# Minibinder designs for an Lcl C-terminal domain-containing protein

The target is an Lcl C-terminal domain-containing protein from Nitrospirota.

Target sequence: MEKVGRQTALWLVGAALAFLLRAPVGAEQAADRFTLVLDGAAVRDNRTGLIWEQEPDRIHDVWSASVARCLTKEVGGRKGWRAPSVDELKTLIDPTQHDPALPAGHPFSNIKSEIYWTATPHPTDDIVAWQISFFSGEPVTDQKSGTRRLWCVLGEPTK

Starting binder: QEYKNPDDFFLKRFGLTPKEVREIYKAFRKKMKDHPDGPILLKSPNIFAAFFLMKNGVSASDVTEEEAELIKKKFRKLQ

All structures and binding effects described here are computed, not measured.

## Binder helices 2 to 4 and the loop after helix 2

What does D34E/L41A do to the starting binder, the first baseline? Binder D34, in helix 2, lies near the like-charged target E156, while L41, in helix 3, rests against target W63, A119 and P121.

Result: The design is predicted to bind far worse, and no reliable pose emerges. Alanine probably gives up hydrophobic packing while glutamate keeps the charge repulsion, but their effects cannot be separated.

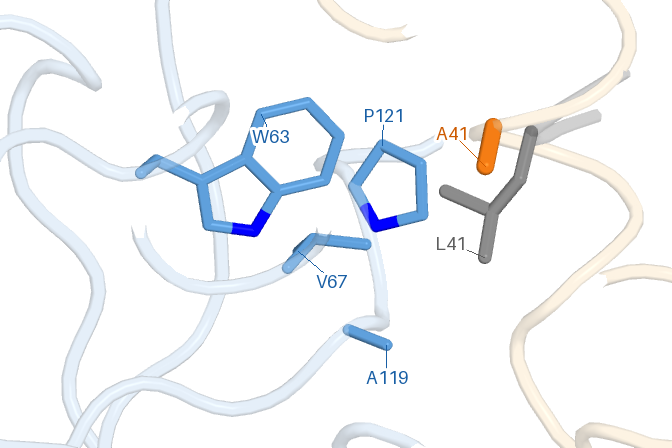
L41A laid onto the baseline pose, with the old side chain gray, the new one orange, and target W63, V67, A119 and P121 blue. Throughout, dashed lines are the polar contacts of just the one model drawn; the text goes by what most predictions agree on, which may be fewer bonds.

How does N46Y/M54N fare in binder helix 4? N46 grazes target S64, and M54 lies across target A65, A68, R69 and T72.

Result: The modelled interface deteriorates sharply, leaving the binder's placement uncertain. Short, polar asparagine probably cannot cover the target helix as methionine does, and the bulky tyrosine may also contribute.

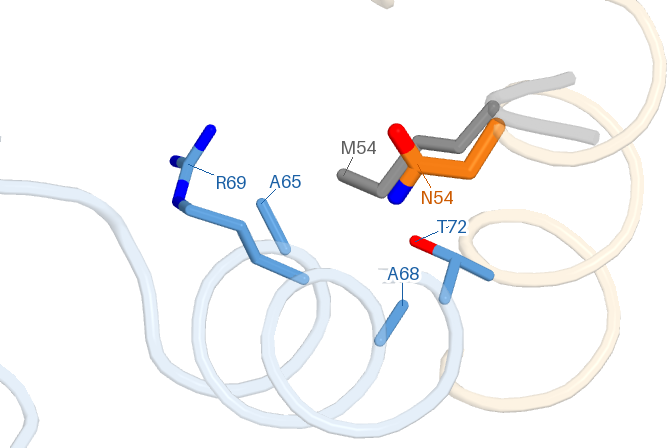
M54N beside target A65, A68, R69 and T72.

What happens with H35L/M54Q? Binder H35, in the loop, leans on target R82 and hydrogen-bonds to the backbone of target A83. Binder M54 covers target A65, A68, R69 and T72.

Result: This pair is predicted to destabilize the complex greatly. There is no dependable pose to inspect, but leucine's side chain cannot form a hydrogen bond, and glutamine is much more polar than methionine. Either could matter.

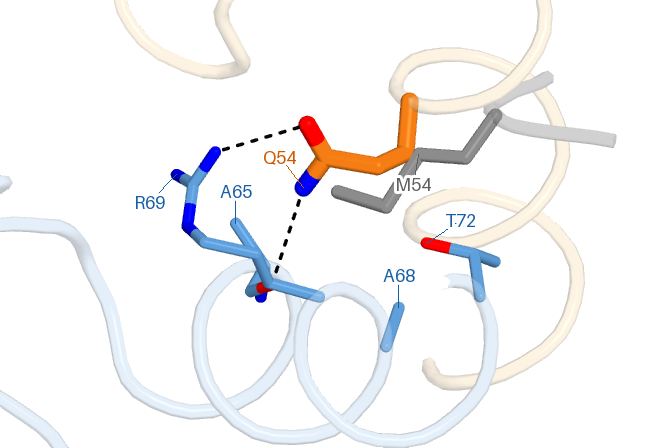
M54Q with target A65, A68, R69 and T72.

What if both edits fall in the binder loop, as in H35L/D37Q? H35 meets target R82 and A83, while D37 touches and hydrogen-bonds to target T120.

Result: The modelled interaction gets much weaker, and the new contacts cannot be assigned. The loop may lose its anchoring, though neither edit is tested alone.

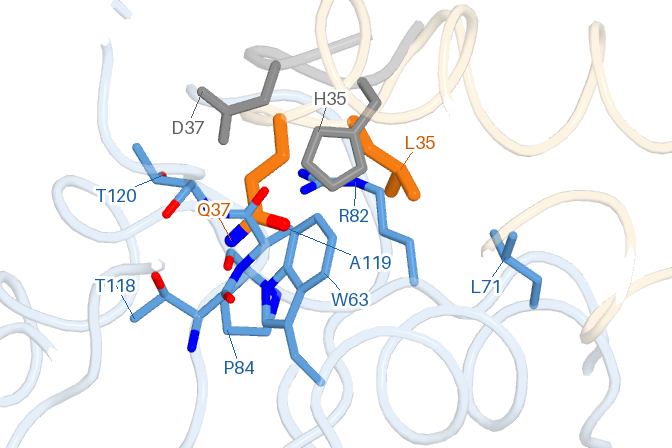
H35L/D37Q laid onto the baseline pose, near target R82, A119 and T120.

What does N46T do by itself? The original asparagine in binder helix 4 only brushes target S64.

Result: The design is predicted to bind worse, with no clear docking position. So light a contact does not explain the loss. Asparagine may instead support the local backbone shape of helix 4.

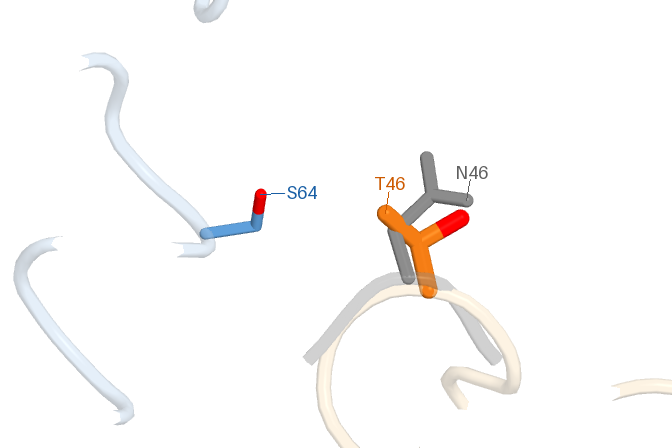
N46T next to target S64.

How does the complex respond to M54K/F75H? Binder M54 sits against target A65, A68, R69 and T72, whereas binder F75, in helix 5, has no consistent target contact.

Result: The modelled interface deteriorates greatly, and the pose is unreliable. Lysine would bring a positive charge near target R69, while losing the phenylalanine could disturb the binder's own fold.

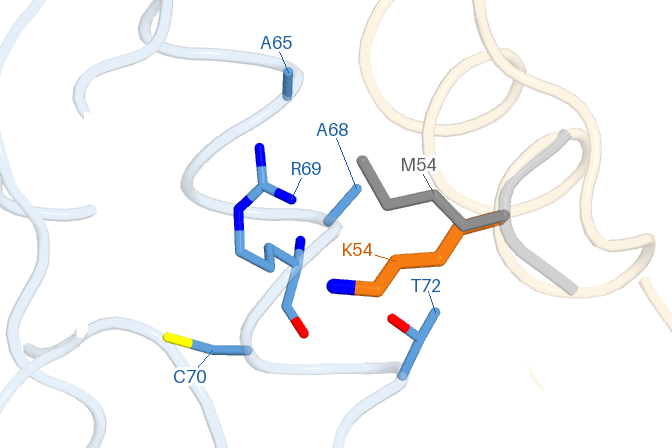
M54K laid onto the baseline pose, with target A65, A68, R69, C70 and T72.

## The periphery and the patch at target W63

What is the effect of E65P/E69R? Both glutamates lie in binder helix 5, and neither holds a lasting contact with the target.

Result: The modelled interface improves, and this design becomes the baseline. Neither new residue engages the target steadily, so contacts do not explain the gain. A change in helix shape or overall charge might be responsible.

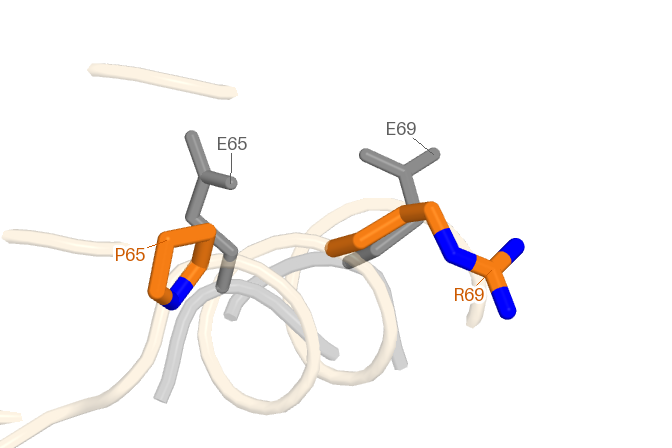
E65P/E69R, with no target residue close enough to draw.

What follows from adding I47S to this baseline? Binder I47, in helix 4, nestles against target W63, S64 and V67.

Result: The edit is predicted to destabilize the complex severely, and the binder cannot be placed with confidence. Small, polar serine probably fails to cover the hydrophobic tryptophan and valine.

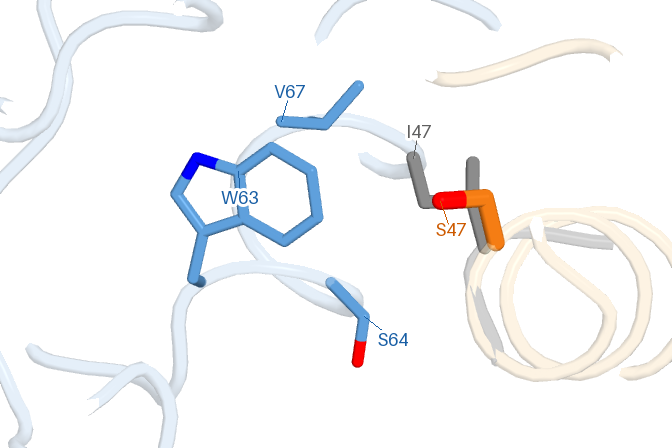
I47S laid onto the baseline pose, facing target W63, S64 and V67.

How does A27E fare? This alanine in binder helix 2 makes no regular contact with the target.

Result: The modelled interaction gets much stronger, so A27E joins E65P/E69R in the baseline. The glutamate has no steady target partner either, although binder D37 now also touches target P121. The benefit may be indirect, through charge or loop position, and the contacts do not fully account for its size.

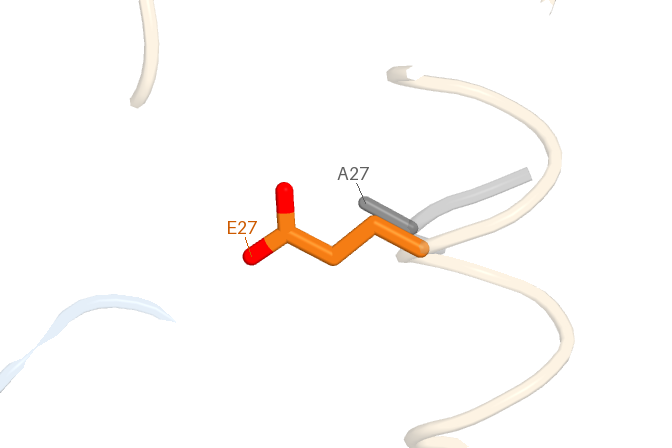
A27E, with no target residue near enough to show.

## The face of binder helix 4 and its neighbours

What happens with D34M/F51L? In this baseline, binder D34 just reaches target P157, and binder F51, in helix 4, presses on target L71 and T72.

Result: The design is predicted to bind much worse and yields no trustworthy pose. Leucine may fill less of the space than the aromatic ring, but the methionine could also be responsible.

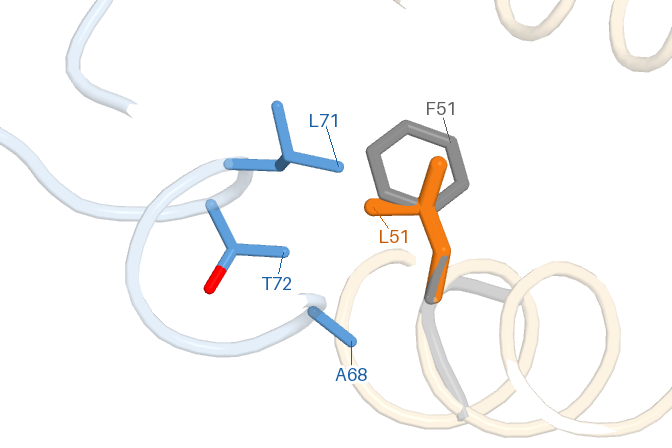
F51L beside target A68, L71 and T72.

What about A50I/K55T, both in binder helix 4? A50 sits against target A65, and K55 lies along target T72.

Result: The modelled interface deteriorates markedly, with the binder's position left unresolved. Isoleucine may crowd a spot sized for alanine, and threonine may lack the reach of lysine. Both are also branched close to the backbone, which helices tend to disfavor.

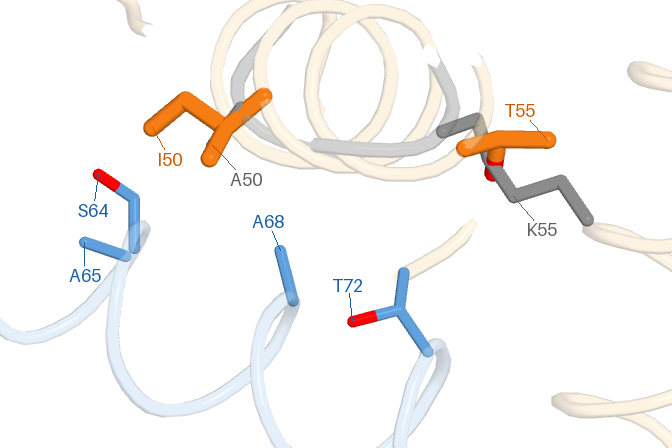
A50I/K55T with target S64, A65, A68 and T72.

How do two earlier edits behave together as I47S/M54K? Binder I47 contacts target W63, S64 and V67, and binder M54 contacts target A65, A68, R69 and T72.

Result: The modelled interaction gets far weaker. The binder adopts a different pose, with its S47 against target F135 and its K54 against target D99, forming a salt bridge and a hydrogen bond to that residue's backbone. These contacts apparently cannot make up for the original hydrophobic packing.

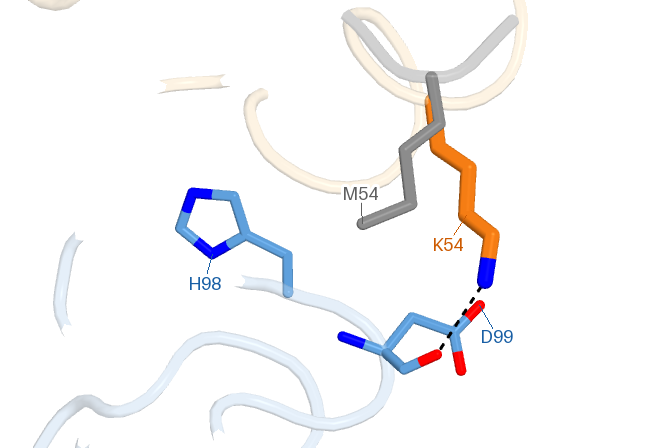
M54K near target H98 and D99, with the old binder laid onto the new pose.

What does L41E/N46G change? Binder L41 rests on target W63 in this baseline, and binder N46 skims target S64.

Result: Together the edits are predicted to destabilize the complex greatly. Binder E41 has no stable target contact, while G46 still skims target S64. In the binder loop, H35 loses its packing against target R82, and D37 gains a hydrogen bond to the backbone of target T120. A charge probably suits the tryptophan surface poorly, and glycine may loosen helix 4.

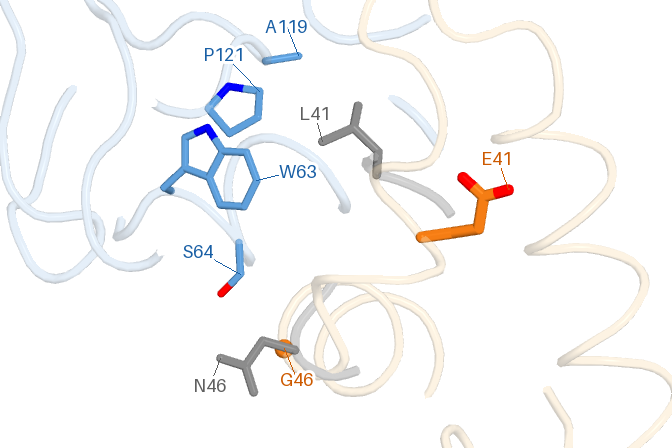
L41E/N46G with target W63, S64, A119 and P121.

## Around target L71, T120 and V67

What is the effect of K31R/D37L? Binder K31, in helix 2, touches target L71 and hydrogen-bonds to its backbone. Binder D37 hydrogen-bonds to target T120 and lies against target T120 and P121.

Result: The design is predicted to bind better, and both edits enter the baseline. Binder R31 hydrogen-bonds to the backbones of target L71, G80 and W81, and rests on target L71 and G80. Binder L37 trades the aspartate's contacts for packing against target S85, A119 and T120, while binder P36 loses touch with target S85. Arginine's broad donor group plausibly suits exposed backbone carbonyls, and leucine may bury more nonpolar surface, but neither can take the credit alone.

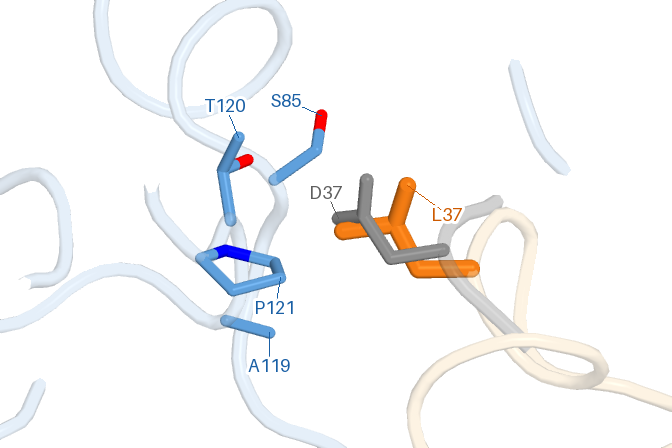
D37L among target S85, A119, T120 and P121.

How does F51Y/M54I compare? Binder F51 meets target L71 and T72, and binder M54 spans target A65, A68, R69 and T72.

Result: The modelled interaction is essentially unchanged, and the baseline stays as it is. Tyrosine keeps the ring's partners, and isoleucine keeps target A68, R69 and T72 but not A65. Preserving aromatic character at binder position 51 and hydrophobic bulk at 54 seems to be enough here.

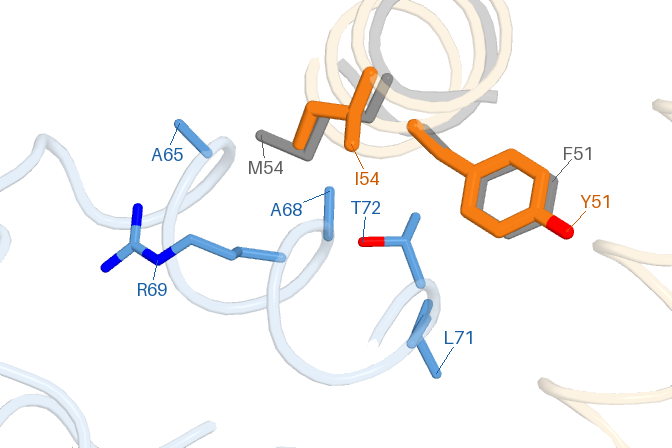
F51Y/M54I facing target A65, A68, R69, L71 and T72.

What does I47T do? The binder's isoleucine is tucked against target W63, S64 and V67.

Result: The modelled interface deteriorates steeply. Threonine retains only target V67. Elsewhere, binder L41 gains contact with target V67, and binder P36 loses target P157. As with serine, the likely problem is a side chain too small and polar to cover target W63.

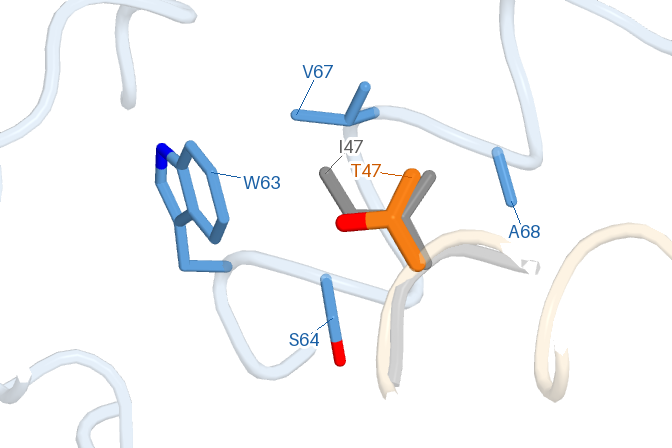
I47T beside target W63, S64, V67 and A68.

## The interface as a whole

The best design of the series carries A27E/K31R/D37L/E65P/E69R. It is predicted to bind far better than the starting binder, and its interface is modelled with confidence.

Final binder: QEYKNPDDFFLKRFGLTPKEVREIYKEFRKRMKDHPLGPILLKSPNIFAAFFLMKNGVSASDVTPEEARLIKKKFRKLQ

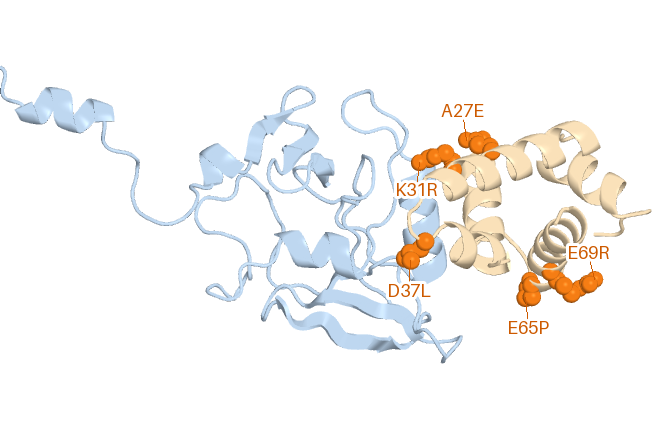
The whole final complex, with the target pale blue, the binder pale orange and the side chains that differ from the start as orange spheres.

What does this target want from a binder? The predictions favor hydrophobic cover along the target helix from W63 to T72. The clearest case is binder I47, where serine and threonine are each costly on their own. Paired edits suggest leucine at binder position 41, a small residue at 50, an aromatic ring at 51, methionine or isoleucine at 54, and a long side chain at 55. Binder F28 and M32 on target L71, and binder I40 on target P121, add packing that is never varied.

At the target's loops, the predictions favor binder R31, donating hydrogen bonds to the backbone, together with nonpolar L37, while binder H35 and P36 stay against target R82. They also favor keeping binder N46 and including E27 and the P65/R69 pair, for reasons that direct contacts leave unclear.

The computed results argue against small or polar residues at binder position 47. Less certainly, because those edits come in pairs, they argue against shrinking or charging position 41, placing polar or charged residues at 54, and replacing the hydrogen-bonding histidine at 35 with leucine.